# Tuning a nanobody against a lipocalin-like protein

The target was a lipocalin-like domain-containing protein from Flavobacteriaceae: MKIKKLLPFIFGLIFTTISCSSDDVDLNPNYPSEFINTWLESYEESYGIYRPSDYKIFPESIYRQSYTFMINNECEYLVLSPVDAHYIEKGYWEYIEKDNVINIYNPDKELFKKLKVTSIAAELLQIE

The starting nanobody was: EVQLLESGGGLVQAGDSLRLSCAASGRISSAIIMGWFRQAPGKEREFVAAISNNGRKTYYADSVKGRFTISRDNAKNTVYLQMNSLKPEDTAIYYCAATHVAFASNPGSVKSYQYWGQGTQVTVSS

Here is the predicted structure of the unmutated complex.
Amino acid sequence: MKIKKLLPFIFGLIFTTISCSSDDVDLNPNYPSEFINTWLESYEESYGIYRPSDYKIFPESIYRQSYTFMINNECEYLVLSPVDAHYIEKGYWEYIEKDNVINIYNPDKELFKKLKVTSIAAELLQIE
Amino acid sequence: EVQLLESGGGLVQAGDSLRLSCAASGRISSAIIMGWFRQAPGKEREFVAAISNNGRKTYYADSVKGRFTISRDNAKNTVYLQMNSLKPEDTAIYYCAATHVAFASNPGSVKSYQYWGQGTQVTVSS
Repeated sequence: MKIKKLLPFIFGLIFTTISCSSDDVDLNPNYPSEFINTWLESYEESYGIYRPSDYKIFPESIYRQSYTFMINNECEYLVLSPVDAHYIEKGYWEYIEKDNVINIYNPDKELFKKLKVTSIAAELLQIE
Repeated sequence: EVQLLESGGGLVQAGDSLRLSCAASGRISSAIIMGWFRQAPGKEREFVAAISNNGRKTYYADSVKGRFTISRDNAKNTVYLQMNSLKPEDTAIYYCAATHVAFASNPGSVKSYQYWGQGTQVTVSS
């Protein structure tokens, strides 16, 4: 195409994606804001009961699960290994409201775990 | 894989103030409890203060309550210890410590902490 004729086609095909503004973080996300916390399994109360990390002084444990959910859809989770040292992995999360499920993805964006949420409040996350 | 670097130690007079800083670097989790311990010559390392990962809970040894204040800036991965009304008995090497909340049952216990700094000397002359 000669330069003279580029202008009409460029203007006639204004195909800029309507990208959201730089504040594209949802002010009203599709999940309860209570999920944004660091959660420790309080299995002494009952398995599947999670409390904020500052809820109490937790008893010593080598198997205490931990999840941290962040507003940018990033998460951190404890990988409990029967053969290697336990370690903290960084990944991603999403909440599927229809099913009350948290999906956790590993750094390669592969599904790591599904958490069925039965209750969420300021100091309670209950997982089935 | 977490490194801790203390700064702000020095020689001061009784009654003076001093502020310690501890910068964390490396693979830092958002769920880190941070704290300060100290060790005087011939004594065991003892708890001074700790702060929860979100900064909402603070813990102090009885010997420093009302004089020392712990705080943190998570944007800088840094914990601070403001030490006021210093006494000669506060003379010690001060160590920054950190651990993931899943491993920290007792913020006041040396054994709860996975990562330690090199220490900074605080000397309080009478």

The site on the target combined a surface of strands, including T38, L40, E76, L78 and I88 to K90, with a loop region that included S53 to F58. The nanobody's CDR1 lay against the strands, CDR2 sat near target S53 and D54, and CDR3 reached both regions. Residues are numbered sequentially along each chain, not by an antibody scheme. All structures and binding outcomes here were computed, not measured.

## Step 1: F to H at position 103

In CDR3, F103 rested against target L78 and H86. Histidine scored above the starting design, and this variant became the parent sequence. H103 held no lasting contact with the target, so the contacts did not explain the gain.

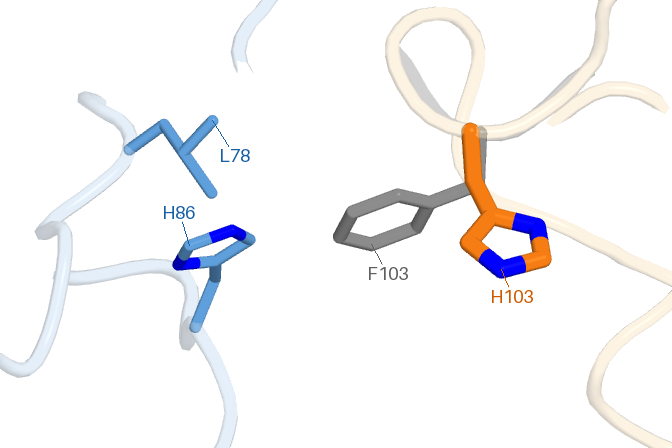
F to H at position 103 near target L78 and H86, with the old side chain gray, the new one orange and target residues blue. Dashes in these pictures mark polar contacts in a single prediction; some don't hold up in repeat predictions, and the text doesn't count them.

## Step 2: I to W at position 28, N to H at position 53

The backbone of I28 in CDR1 hydrogen-bonded to target K90, while N53 in CDR2 bonded to target T38 and S53. The double mutant scored far below the parent sequence and was dropped. It could not be placed reliably on the target. Either larger ring may have crowded the interface.

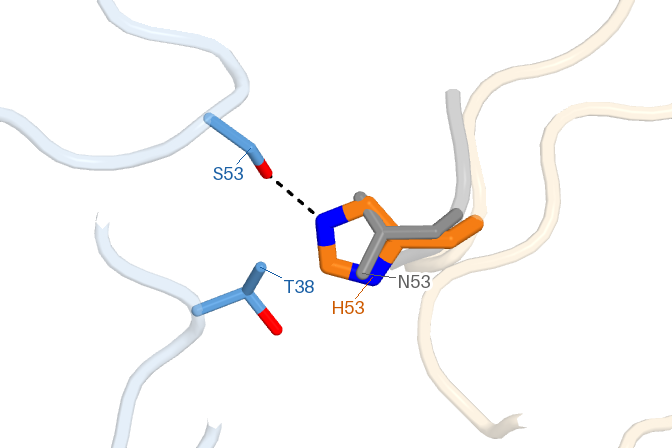
N to H at position 53, with target T38 and S53.

## Step 3: S to P at position 52

S52 in CDR2 only grazed target D54. Proline underperformed badly in silico and was discarded. It made no stable contact, and neighboring hydrogen bonds disappeared: those from binder N53 to target T38 and S53, and from binder K57 to the target's D54 backbone. The rigid ring probably distorted CDR2.

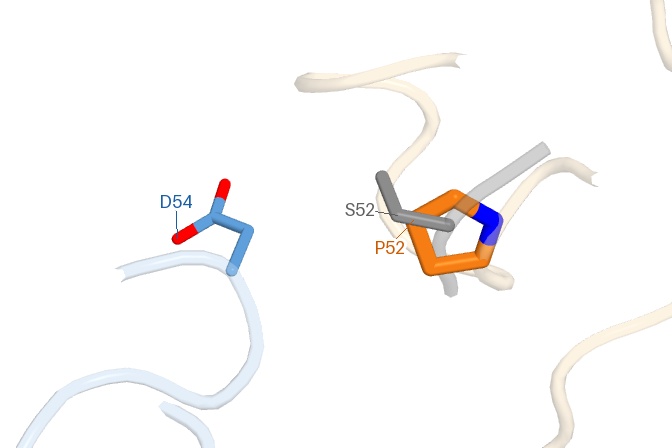
S to P at position 52, beside target D54.

## Step 4: S to N at position 105

S105 in CDR3 lay against target E60. With asparagine, the design scored about level with the parent sequence, which stayed in place. N105 touched target I57 and F58 and hydrogen-bonded to the F58 backbone, perhaps just trading one modest interaction for another.

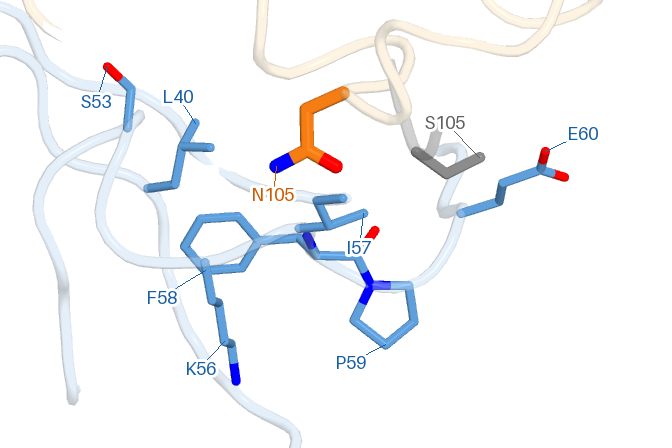
S to N at position 105, with target I57, F58 and E60.

## Step 5: R to K at position 56, H to P at position 100

R56 in CDR2 formed a salt bridge with target D54, and H100 in CDR3 leaned on target I88. Together the mutations scored far below the parent sequence and were rejected. No dependable binding pose emerged. Proline may have bent CDR3, or the shorter lysine may have missed its partner.

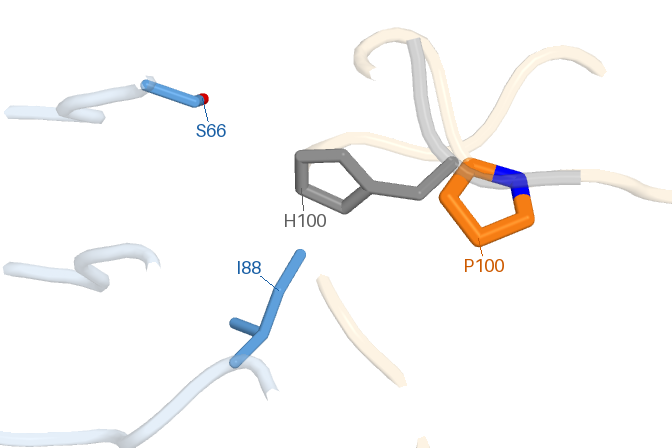
H to P at position 100, near target S66 and I88.

## Step 6: S to N at position 105, G to F at position 108

Within CDR3, S105 touched target E60, while G108 had no regular partner. This pair outperformed the parent sequence in silico and was carried forward.

N105 now hydrogen-bonded to the target backbone at S53, K56 and F58, and nestled against I57 and F58. Binder F108 and N106 also met target I57, although binder N54 lost its bond to target D54. Since N105 alone had made little difference, the gain appeared to need F108. Its ring plausibly covered the hydrophobic isoleucine and steadied the asparagine's amide against the target backbone.

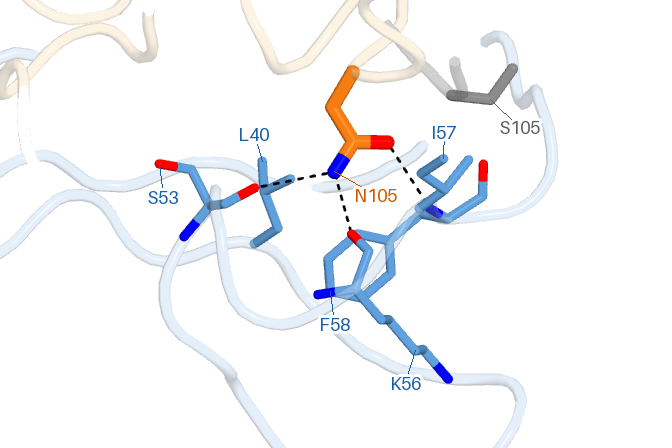
S to N at position 105 near target S53, K56, I57 and F58, with the old binder laid onto the new pose.

## Step 7: N to M at position 105

N105 linked CDR3 to the backbone of target S53, K56 and F58. Methionine scored below the parent sequence, so asparagine stayed. M105 touched target L40 and F58, but the hydrogen bonds were gone and binder N106 left target I57. Hydrophobic contact apparently could not replace an amide that both donates and accepts hydrogen bonds.

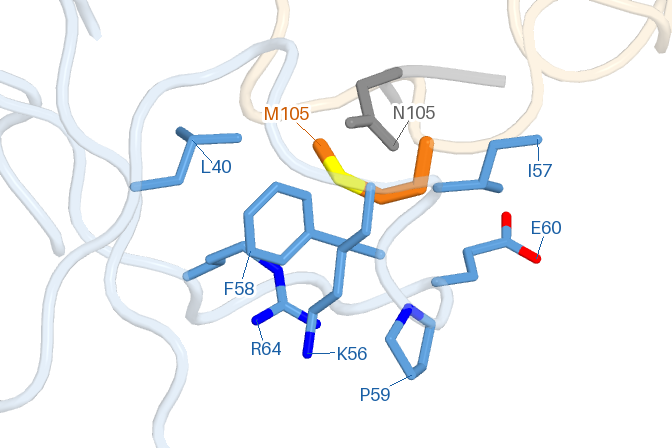
N to M at position 105, with target L40, K56, I57 and F58.

## Step 8: S to I at position 30

S30 in CDR1 hydrogen-bonded to target E76 through both its backbone and its hydroxyl. Isoleucine roughly tied with the parent sequence and was not adopted. I30 preserved the backbone bond and lay against target T68 and E76, which may have offset the missing hydroxyl.

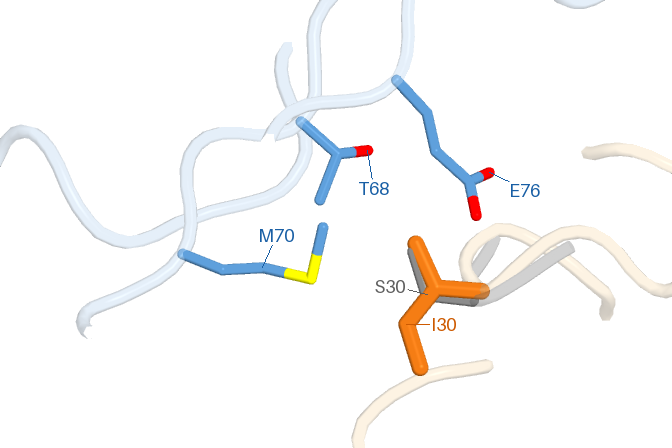
S to I at position 30, with target T68, M70 and E76.

## Step 9: S to M at position 29

Next door in CDR1, S29 also hydrogen-bonded to target E76. The methionine variant scored above the parent sequence and replaced it. M29 stretched across target E76, I88 and K90, and binder N105 gained contact with target L40. The long, flexible side chain likely suited the nonpolar patch formed by the isoleucine and the carbon stems of its charged neighbors.

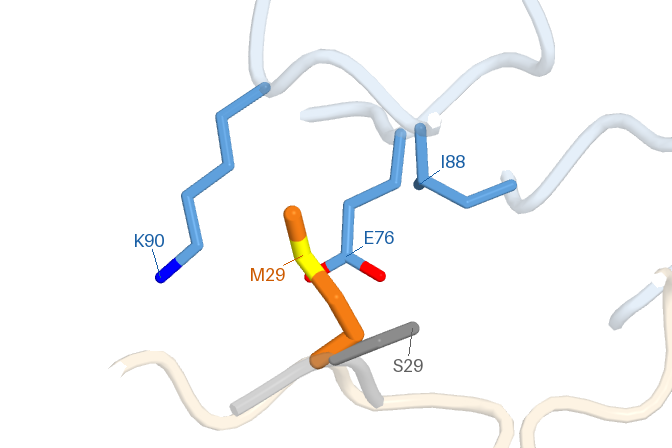
S to M at position 29, with target E76, I88 and K90.

## Step 10: T to V at position 99, H to F at position 103

In CDR3, T99 had no consistent target contact, and H103 only brushed target S61. The combination underperformed in silico and was set aside. V99 stayed clear of the target, while the restored F103 met target L78, H86 and I88. Binder N54 regained its bond to target D54, and binder N105 lost touch with target L40. The result echoed step 1, where phenylalanine's extra contacts had brought no predicted advantage.

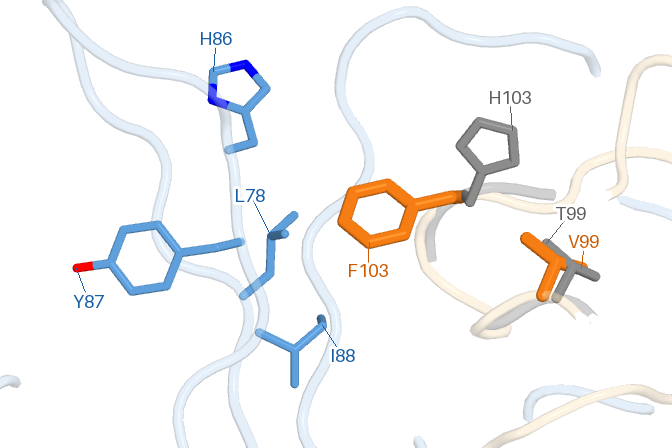
H to F at position 103 and T to V at position 99, with target L78, H86 and I88.

## Step 11: A to L at position 31

The methyl group of A31 in CDR1 sat against target T38. Leucine scored far below the parent sequence, and alanine was retained. L31 found no stable contact, and the salt bridge from binder R27 to target E89 broke. The larger side chain probably could not fit without shifting CDR1.

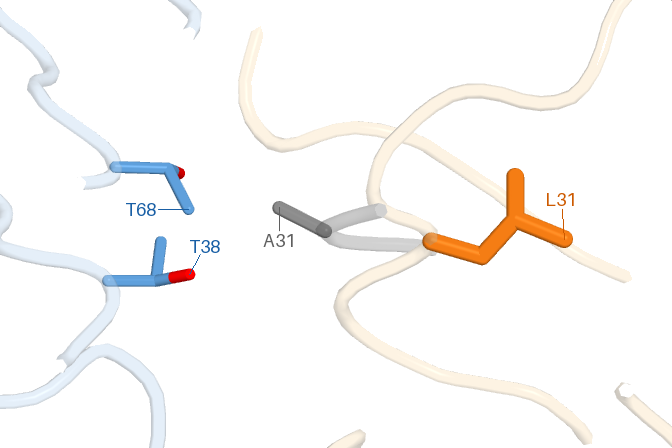
A to L at position 31, near target T38 and T68.

## Step 12: H to R at position 100, F to Y at position 108

These CDR3 residues both covered target isoleucines, H100 on I88 and F108 on I57. The variant underperformed by a wide margin in silico and was dropped. R100 still touched target I88 and added a bond to the H86 backbone, but Y108 lost its hold on target I57. That loss was a plausible cause, though arginine's length and charge could also have mattered.

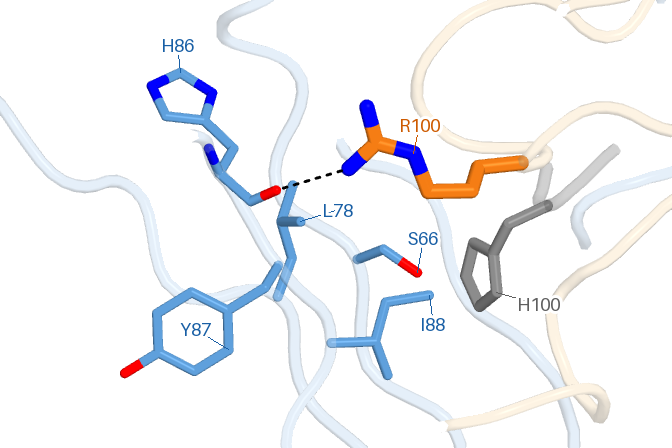
H to R at position 100, with target L78, H86 and I88.

## Step 13: N to D at position 53, K to R at position 57

In CDR2, N53 hydrogen-bonded to target T38 and S53, while K57 lay along target D54 and bonded to its backbone. The result was essentially unchanged in silico, and the parent sequence stood. Binder D53 kept only the bond to target S53, and R57 reproduced lysine's contacts. In CDR1, R27 and I28 picked up target contacts that M29 gave up. Both mutations were probably conservative enough to preserve the overall fit.

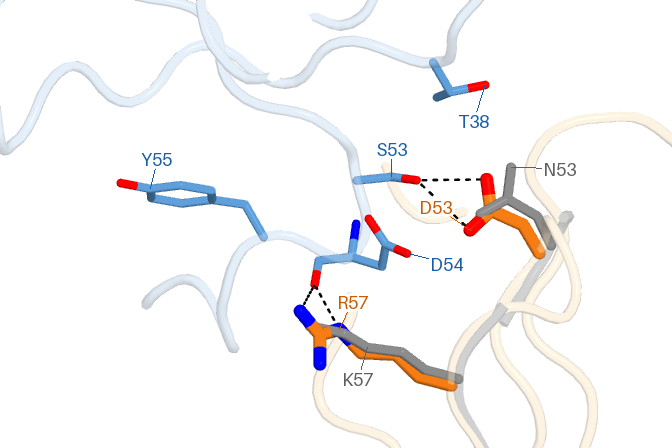
K to R at position 57 and N to D at position 53, with target T38, S53 and D54.

## Step 14: T to V at position 99

T99, which had no settled partner on the target, was now mutated alone. Valine scored on a par with the parent sequence and was not kept. It also stayed off the target, and binder N105 again lost target L40. This pointed to phenylalanine at position 103 as the likely liability in step 10.

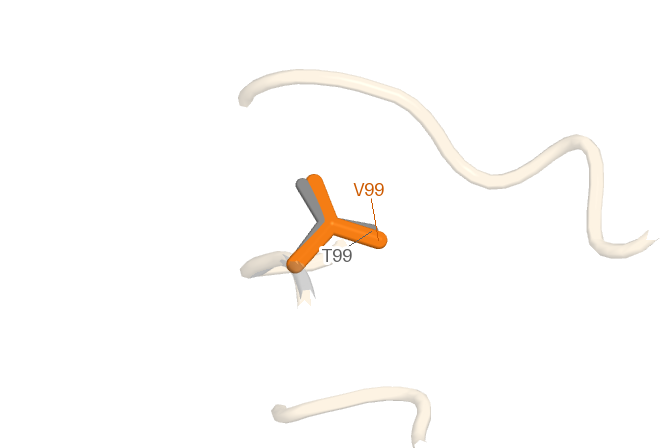
T to V at position 99, with no target residue close enough to draw.

## Step 15: K to L at position 57, N to I at position 106

K57 in CDR2 bonded to the backbone of target D54, and N106 in CDR3 touched target I57. Scoring far below the parent sequence, the pair went no further. L57 still met target D54 but lacked the hydrogen bond, although binder N54 gained one there. I106 moved to target E60, and binder F108 came off target I57. Either mutation may have unsettled the fit around the target loop.

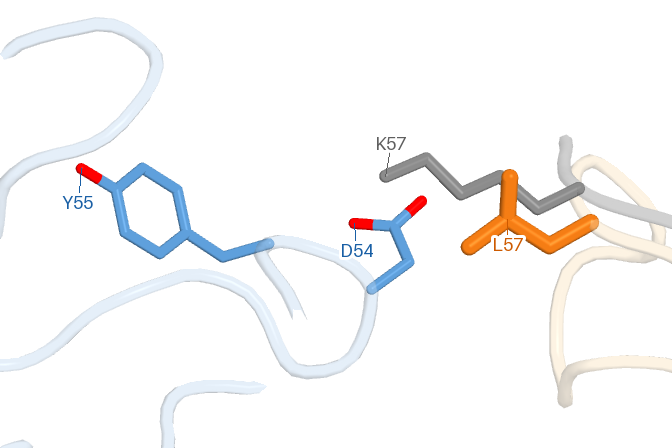
K to L at position 57, beside target D54 and Y55.

## Step 16: A to Y at position 31, A to L at position 102

A31 in CDR1 rested on target T38, and A102 in CDR3 skimmed target residues including L40, S66 and L78. The bulkier pair underperformed heavily in silico and was rejected. Y31 spread over target T38, T68, E76 and I88 and hydrogen-bonded to S66 and T68, while L102 pressed on target L40, S66 and L78. However, binder R27 lost its bonds to target I88 and E89, and M29 left target E76. The added bulk may have displaced CDR1.

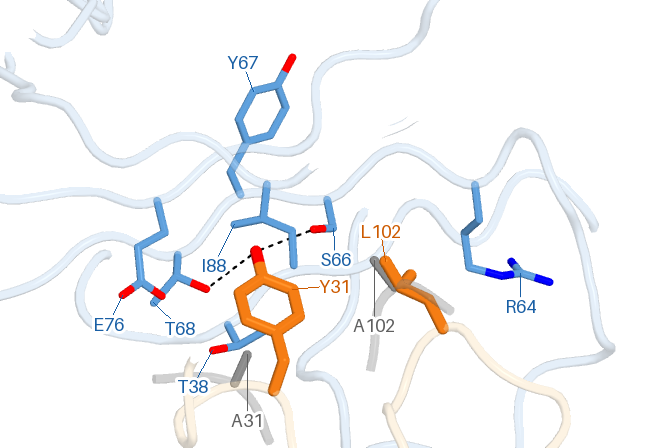
A to Y at position 31 and A to L at position 102, with target T38, S66, T68, E76 and I88.

## Step 17: N to K at position 54, R to K at position 56

Both CDR2 residues faced target D54, N54 lightly and R56 through a salt bridge. The double lysine variant scored far below the parent sequence and was discarded. Neither lysine engaged the target steadily, and binder R27 and N105 lost some contacts too. Positive charge alone seemed insufficient, perhaps because the aspartate favored arginine's reach and flat guanidinium group.

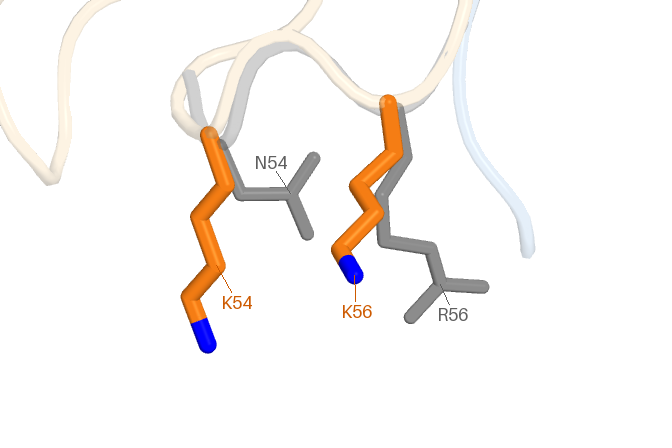
R to K at position 56 and N to K at position 54, with the old binder laid onto the new pose and no target residue close enough to draw.

## Step 18: S to P at position 30

S30 in CDR1 still held target E76 by backbone and hydroxyl. Proline scored below the parent sequence, so serine remained. P30 touched target M70 and E76 without either bond. Also lost were the links from binder R27, M29 and V101 to target E89, K90 and L40, respectively. Because isoleucine had been tolerated, the likely problem was proline's rigidity or its missing backbone NH.

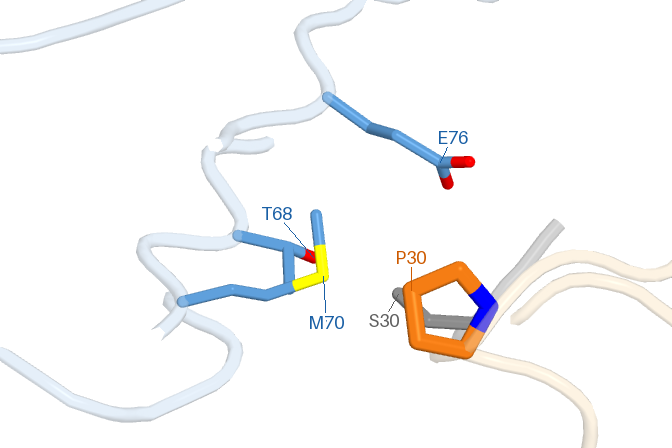
S to P at position 30, with target T68, M70 and E76.

## What this target wants from a binder

The best design came from step 9 and scored far above the start. It carried S to M at position 29, F to H at position 103, S to N at position 105 and G to F at position 108.

Its sequence was: EVQLLESGGGLVQAGDSLRLSCAASGRIMSAIIMGWFRQAPGKEREFVAAISNNGRKTYYADSVKGRFTISRDNAKNTVYLQMNSLKPEDTAIYYCAATHVAHANNPFSVKSYQYWGQGTQVTVSS

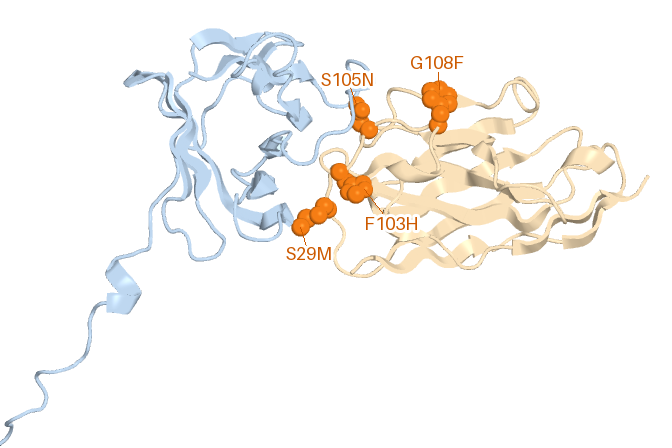
The whole final complex, with the target pale blue, the binder pale orange and side chains that differ from the start as orange spheres.

In CDR3, the predictions favored an amide at position 105 to bond with the target loop's backbone, paired with phenylalanine at 108, which joined N106 and P107 around target I57. Binder H100 and V101 covered target I88 and L40. Histidine was preferred to phenylalanine at 103, for reasons the contacts left open.

In CDR1, they favored a flexible hydrophobic side chain at 29, a backbone at 30 free to bond with target E76, and a small residue at 31, with R27 reaching target E89. In CDR2, the best models had polar side chains at 53 and 57 bonding to target S53 and D54, and arginine at 56 for the salt bridge.

The predictions argued against proline at binder positions 30 and 52, bulk at 31 and methionine at 105. Every variant that replaced binder R56 or H100 also fared far worse, although neither was mutated alone. Extra contacts tended not to help predicted binding when they displaced the existing polar anchors.